# Editing a minibinder against a Planctomycetota plasmid stabilization protein

The target was a plasmid stabilization system protein from Planctomycetota.

Target sequence: MPRLRYSAASKEDLTEIARFIAKDKPDAARKWVAKLRQRCRLAAKHPDIGDDRSDLGERIRSTYVGSYIIFFRENDDTLEIVRILRGDLEYPFL

Starting binder: QDEEEELEELEEIFMPLMEIYNRRIRRARRRGDAAAARRIERELEELIRRYIDFMFGNEDEDEDD

Modelled complex:
């Protein structure tokens, strides 16, 4: 079974994004959270999905839901969700 | 083991709660009650935080053990 972990920073990212979406579209916020969770679980089962982002850090990969990018990496049989950011913002490991 | 079914049920409950809070916020704003609107907005933020903590807090431990 793949192990999936969410960093503390990614949980704060999730809360902030969900709150931002919910201000105007609560149903979209709920749907976004559900899709995000499904995508993270898929990445844990198939870590090779998504784009290679070694330019941002060793073993960093990315995938996305809508306009939000999920940055993750694999550490010792654990897939860690590192950050979740809007695609039009600066990346965290520059 | 059945946490994923429980999570799906909670998602169905969560949506109506968010709609109720948003309606209360709009009502408070229409009557010019900015203090009530801010209080209800903080309550909604806390609800979302609890939802995120539940959905993502024990992700690896949703399996049997």

All structures and binding effects described here were computed, so however plausible, they remain predictions rather than measurements.

## Step 1: R49->K

The edit R49->K left predicted binding about the same. In the binder's second helix, R49 had formed a salt bridge with target E12, whereas lysine only grazed target T15. Binder E45 meanwhile gained a salt bridge with target R19. Either the original pairing contributed little or the new one offset its loss. The starting design remained the current lead.

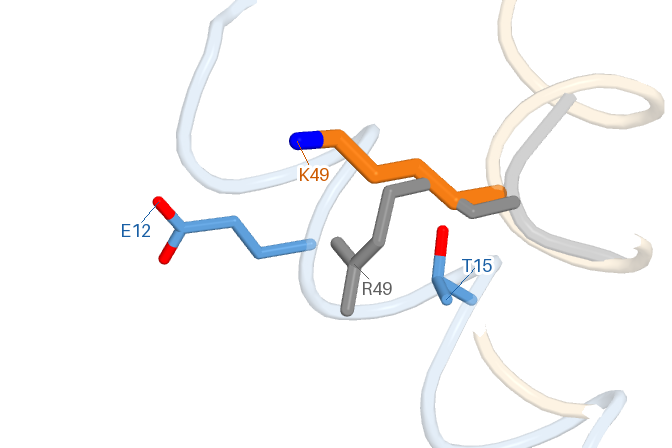
Binder edit R49->K near target E12 and T15, with the old side chain in gray, the new one in orange and target residues in blue. Throughout, dashed lines are the polar contacts of just the one model drawn; a bond that most other predictions lack is treated as absent in the text.

## Step 2: Y51->W

With Y51->W, the design was predicted to bind better. Tyrosine in the second helix had rested against target V33, and tryptophan reached both V33 and R30. Its larger ring probably covered more of this helical surface, where the hydrocarbon part of an arginine can serve as a packing partner. Elsewhere, binder E4 gained a salt bridge with target R37, and binder I48 lost contact with target A18. This design became the current lead.

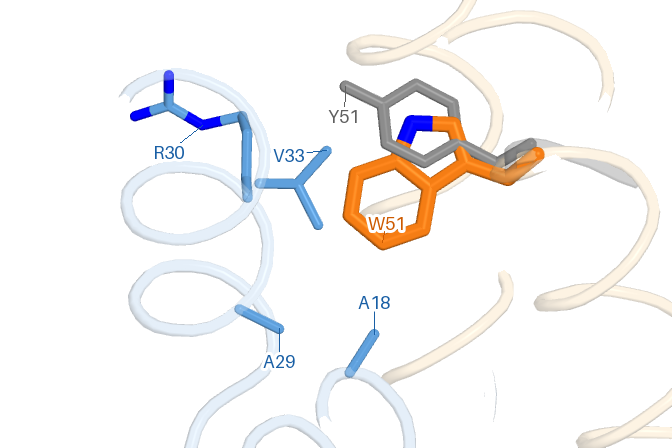
Binder edit Y51->W with target A18, A29, R30 and V33.

## Step 3: E41->L, E45->P and R49->L

The predicted effect of E41->L, E45->P and R49->L together was strongly negative. In the current lead, binder E41 had no stable target contact, E45 lay against target R19, and R49 touched target E12 and T15. The variant could not be placed on the target with confidence. Proline lacks the backbone NH that a helix needs for hydrogen bonding, so it may have disrupted the second helix, but its effect could not be separated from those of the leucines. All were discarded.

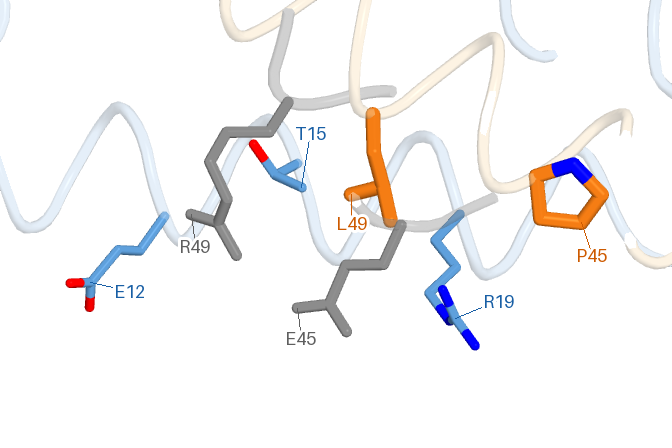
Binder edits R49->L and E45->P with target E12, T15 and R19.

## Step 4: E11->R

The E11->R variant came out behind in the prediction. Position 11, in the binder's first helix, lay against target R30 before and after, but arginine brought a positive charge close to another positive charge. Repulsion was a likely cause of the decline. Binder E4 also lost its salt bridge with target R37, while binder N22 gained a hydrogen bond to the backbone of target K23. Glutamate was retained.

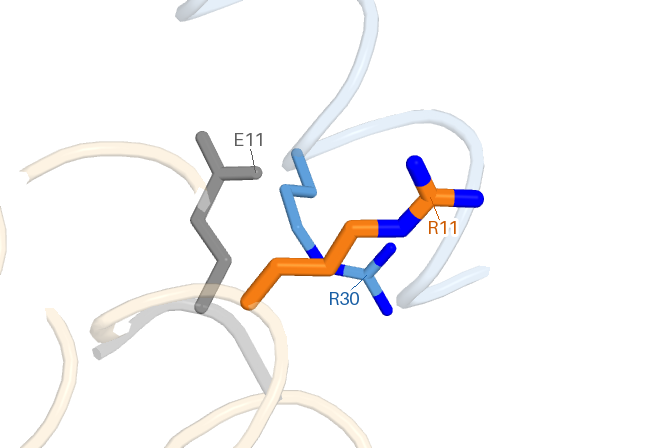
Binder edit E11->R beside target R30.

## Step 5: E45->Q

E45->Q made no clear difference to the prediction. Glutamine kept this second-helix position against target R19 and added a hydrogen bond to target E16. Binder I48 regained target A18, while binder R49 lost target T15. A negative charge at position 45 thus seemed dispensable, and the current lead stood.

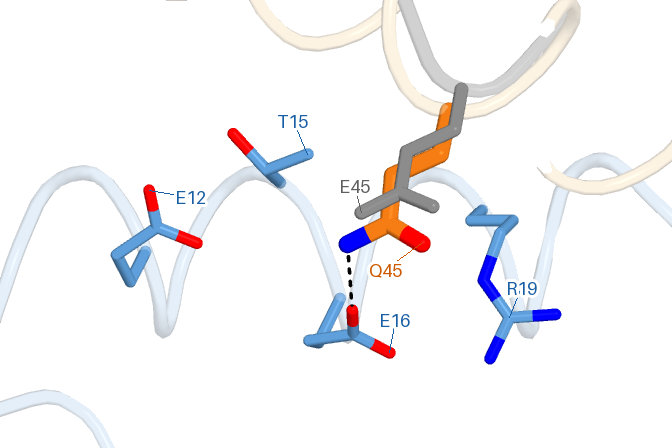
Binder edit E45->Q with target E12, T15, E16 and R19.

## Step 6: N58->D

For N58->D, the predicted effect was positive. Asparagine, in the loop after the second helix, had hydrogen-bonded to the backbone of target Y6. Aspartate kept that bond and also settled against target R5, a suitable neighbor for a negative charge. Binder E59 gained contacts with target M1 and L4, including a backbone-to-backbone hydrogen bond with L4, although the bridge from binder E4 to target R37 was lost. The edit appeared to help align the binder's tail with the target's N-terminal strand, and it was carried forward.

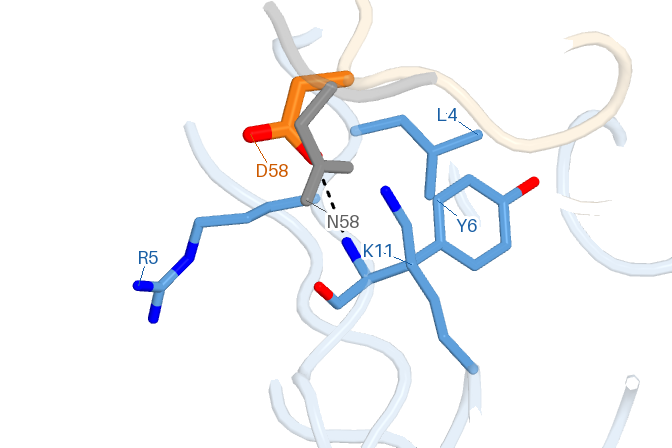
Binder edit N58->D with target L4, R5, Y6 and K11.

## Step 7: E45->N, R49->N and I52->Q

Combining E45->N, R49->N and I52->Q gave a design predicted to bind far worse. These second-helix positions had lined a target helix, with binder E45 on target R19, binder R49 on target E12 and T15, and binder I52 on target L14 and T15. No reliable bound arrangement emerged after the edits. A polar amide may have been a poor substitute for isoleucine against leucine, and asparagine tends to destabilize helices, but no edit was tested alone. None was kept.

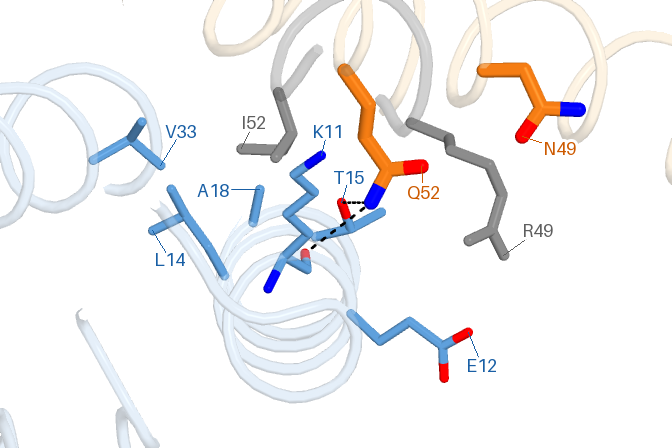
Binder edits I52->Q and R49->N with target K11, E12, L14, T15, A18 and V33.

## Step 8: E41->D

Predicted binding was essentially unchanged by E41->D. Glutamate at this second-helix position had made no lasting target contact, while aspartate formed a salt bridge with target R19. Exposed ion pairs often yield little because water already solvates both charges well, which may have been the case here. The edit was not adopted.

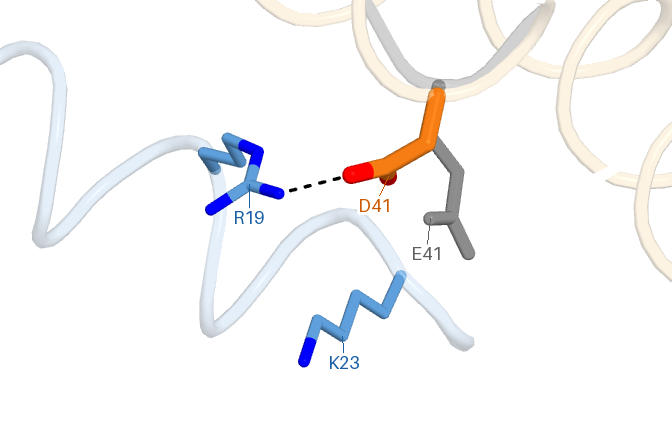
Binder edit E41->D with target R19 and K23.

## Step 9: D58->E

The predicted effect of D58->E was negative. Glutamate lost the loop's contact with target R5 and its hydrogen bond to the backbone of target Y6. Binder E59 also let go of target M1 and L4, although binder E4 recovered its bridge to target R37. Since asparagine and aspartate had both bonded to Y6, the site seemed to need a short side chain, and charge alone was not enough. D58 stayed.

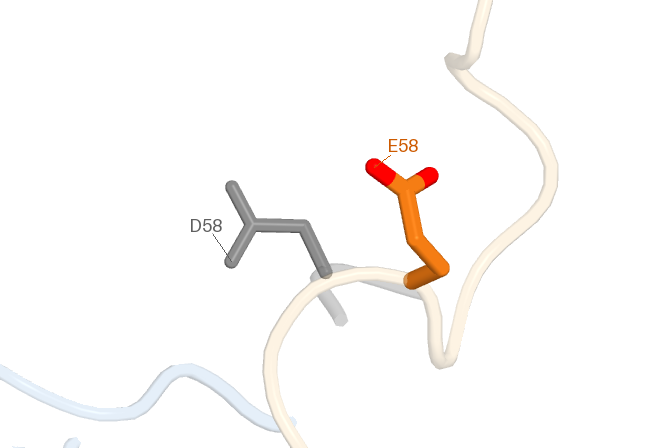
Binder edit D58->E, with the old binder laid onto the new pose and no target residue close enough to draw.

## Step 10: L44->F

With L44->F, the binder came out ahead in the prediction. Leucine in the second helix had no steady contact with the target, but phenylalanine lay against target R19, A22 and K23. The ring probably benefited from covering the alanine and the hydrocarbon stems of the basic residues. The gain came despite binder E45 now sitting near the like charge of target E16. This variant became the current lead.

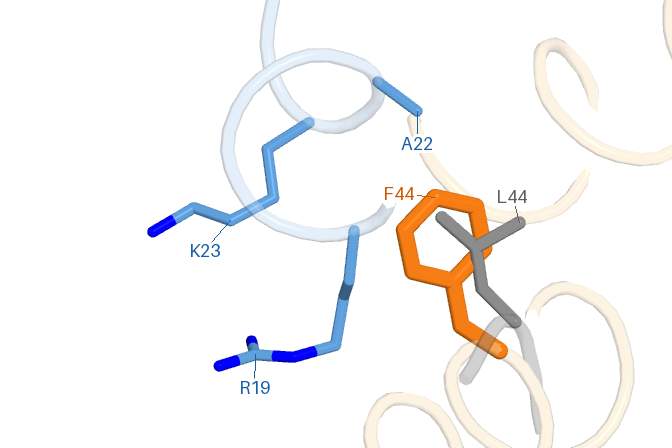
Binder edit L44->F with target R19, A22 and K23.

## Step 11: E19->R

After E19->R, the design was roughly level with the current lead in the prediction. Arginine preserved this first-helix position's contact with target P26 and added a salt bridge to target D27, while binder I52 picked up target A18. As in step 8, an extra ion pair brought no clear predicted benefit. E19 was retained.

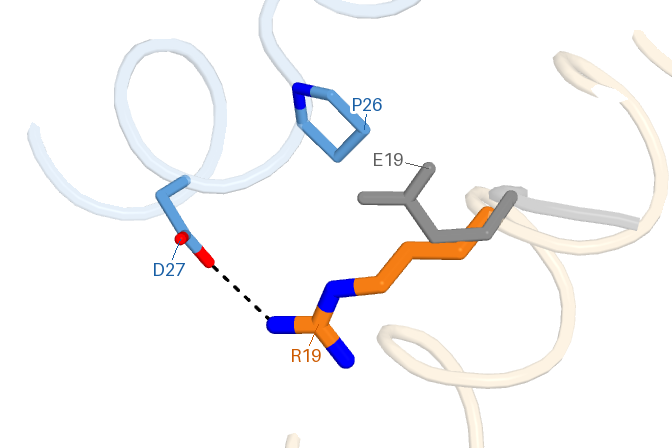
Binder edit E19->R with target P26 and D27.

## Step 12: F56->Y

The F56->Y variant was predicted to bind much worse. Phenylalanine, just past the second helix, had nestled among target Y6, L14, V33, L36 and R37, with its backbone hydrogen-bonded to target K11. Tyrosine kept the packing partners and bonded to the backbone of V33 and R37, but the K11 bond was gone.

Binder D58 also lost target R5 and Y6, and binder E59 lost its backbone bond to target L4. New contacts from binder E11 to target R30 and from binder I52 to target V33 did not compensate. The hydroxyl may have been hard to accommodate in this largely nonpolar pocket, shifting the adjoining tail. The edit was dropped.

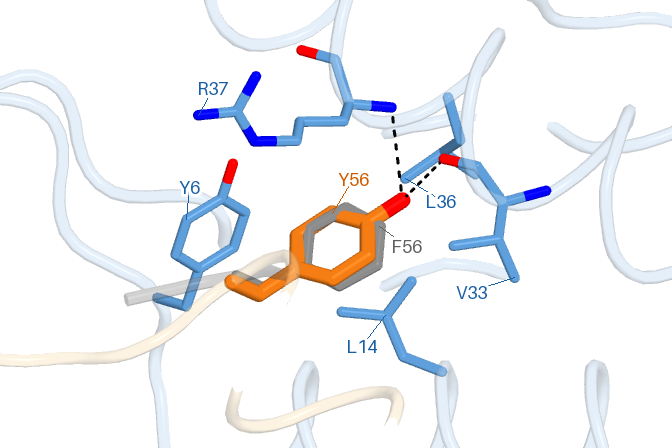
Binder edit F56->Y among target Y6, L14, V33, L36 and R37.

## Step 13: D62->T

D62->T had an approximately neutral predicted effect. Aspartate in the binder's tail had only brushed target M1, whereas threonine formed a backbone-to-backbone hydrogen bond with it. Binder I52 also gained target A18. A bond between possibly mobile chain ends may have been worth little, and the current lead was unchanged.

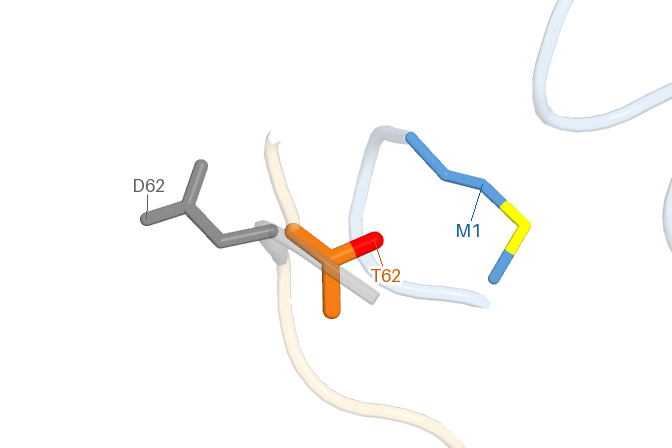
Binder edit D62->T beside target M1.

## Step 14: F56->W

With F56->W, the design came out far behind in the prediction. Tryptophan kept phenylalanine's packing partners and also reached target C40, while binder I52 gained target V33. The backbone bond to target K11 was again absent, but the contacts alone did not explain so large a decline. Together with step 12, the result suggested a pocket that fitted phenylalanine closely and tolerated neither added bulk nor added polarity well. F56 stayed.

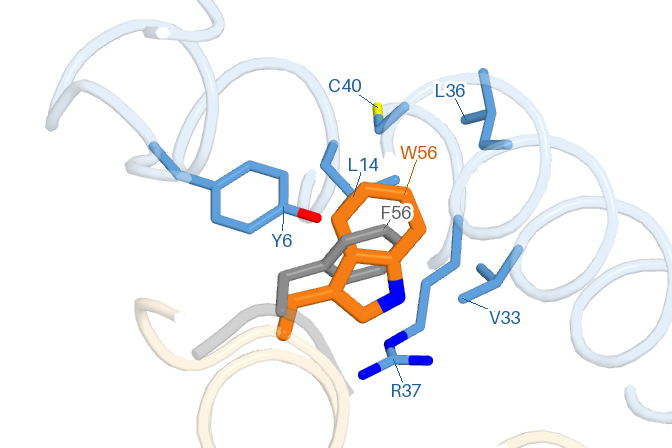
Binder edit F56->W among target Y6, L14, V33, L36, R37 and C40.

## Step 15: E11->D, I48->V and E61->V

Together, E11->D, I48->V and E61->V had a positive predicted effect. The helical positions kept their partners: binder D11 still touched target R30, and binder V48 still touched target T15, A18 and R19. Binder I52 gained target A18.

The largest change in contacts was in the binder's short strand. E61 had merely skimmed target M1 and R3, whereas V61 formed a backbone-to-backbone bond with target P2 and packed against target L4, A44 and K45. Valine favors strands and suits a partly nonpolar patch, making it a plausible contributor, though no variant isolated it. All three edits entered the current lead.

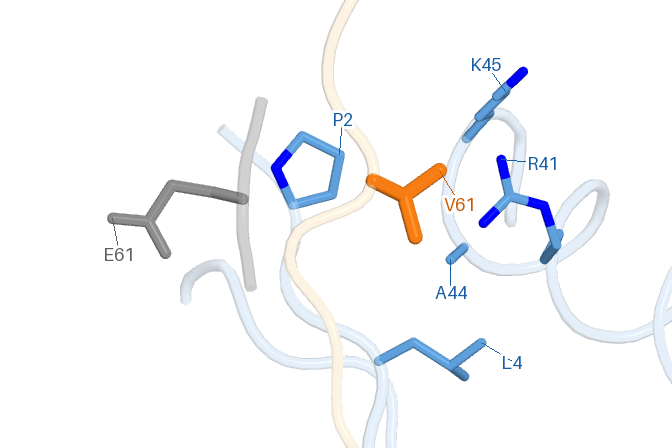
Binder edit E61->V, with the old binder laid onto the new pose, near target P2, L4, R41, A44 and K45.

## Step 16: E12->D

The prediction hardly moved with E12->D. Neither side chain at this position in the binder's first helix made a persistent target contact, and the charge was conserved, which probably explained the indifference. The edit was not carried forward.

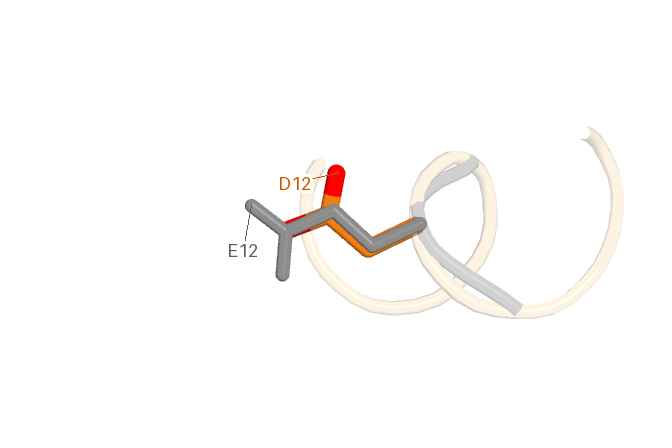
Binder edit E12->D, with no target residue close enough to draw.

## Step 17: R49->K, E59->G and E63->A

The design carrying R49->K, E59->G and E63->A was predicted to bind worse. Lysine again gave up the salt bridge to target E12. In the binder's strand, E59 had bonded to the backbone of target L4 and formed salt bridges with target R37 and R41, whereas glycine only grazed target L4 and K11. In the tail, E63 had scarcely reached target K45, while alanine's backbone bonded to target P2 and R41.

Binder E3, G57 and D60 gained contacts with target R41, K11 and R5, respectively, but binder F56 lost its bond to K11 and binder D58 lost R5 and Y6. Since R49->K alone had been neutral in the starting design, the tail edits were the likelier cause, perhaps because flexible glycine loosened the strand pairing. The edits were discarded.

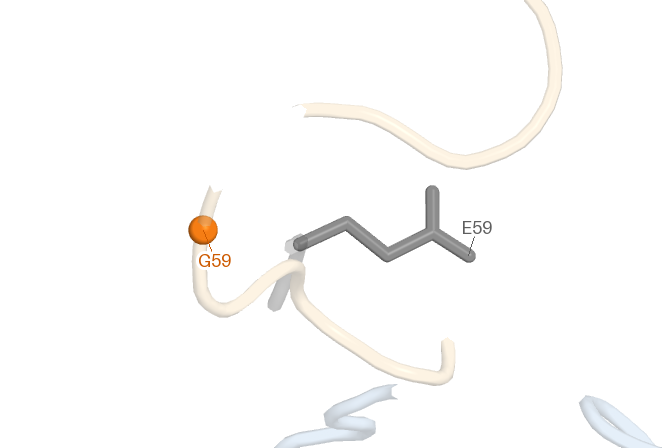
Binder edit E59->G, with the old binder laid onto the new pose and no target residue close enough to draw.

## The final design and what the predictions favor

The best design came from step 15 and carried E11->D, L44->F, I48->V, Y51->W, N58->D and E61->V. It was predicted to bind far better than the starting binder, with a confidently modelled interface.

Final binder: QDEEEELEELDEIFMPLMEIYNRRIRRARRRGDAAAARRIEREFEELVRRWIDFMFGDEDVDEDD

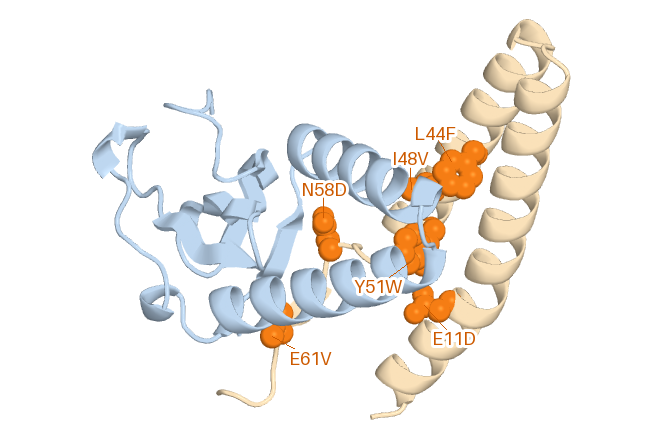
The whole final complex, with the target in pale blue, the binder in pale orange and side chains that differ from the start as orange spheres.

Against the target's helices, the predictions favored aromatic side chains matched to each site: phenylalanine at binder position 56 in the pocket around target Y6, L14, V33, L36 and R37, tryptophan at 51 over target R30 and V33, and phenylalanine at 44 against target R19, A22 and K23. Aliphatic residues at binder positions 48 and 52 filled the space between them, while an acidic residue at 11 suited target R30.

Along the target's N-terminal strand, the predictions favored a short aspartate at binder position 58. The best design continued this segment with glutamate at 59, near target R37 and R41, and valine at 61, near target L4 and A44, although neither was tested alone.

Extra salt bridges from binder positions 19 and 41 offered no clear predicted gain. The predictions argued against tyrosine or tryptophan at 56, glutamate at 58 and arginine at 11. Less certainly, because they appeared only in combinations, they also argued against proline or asparagine in the second helix, a polar residue at 52 and glycine at 59.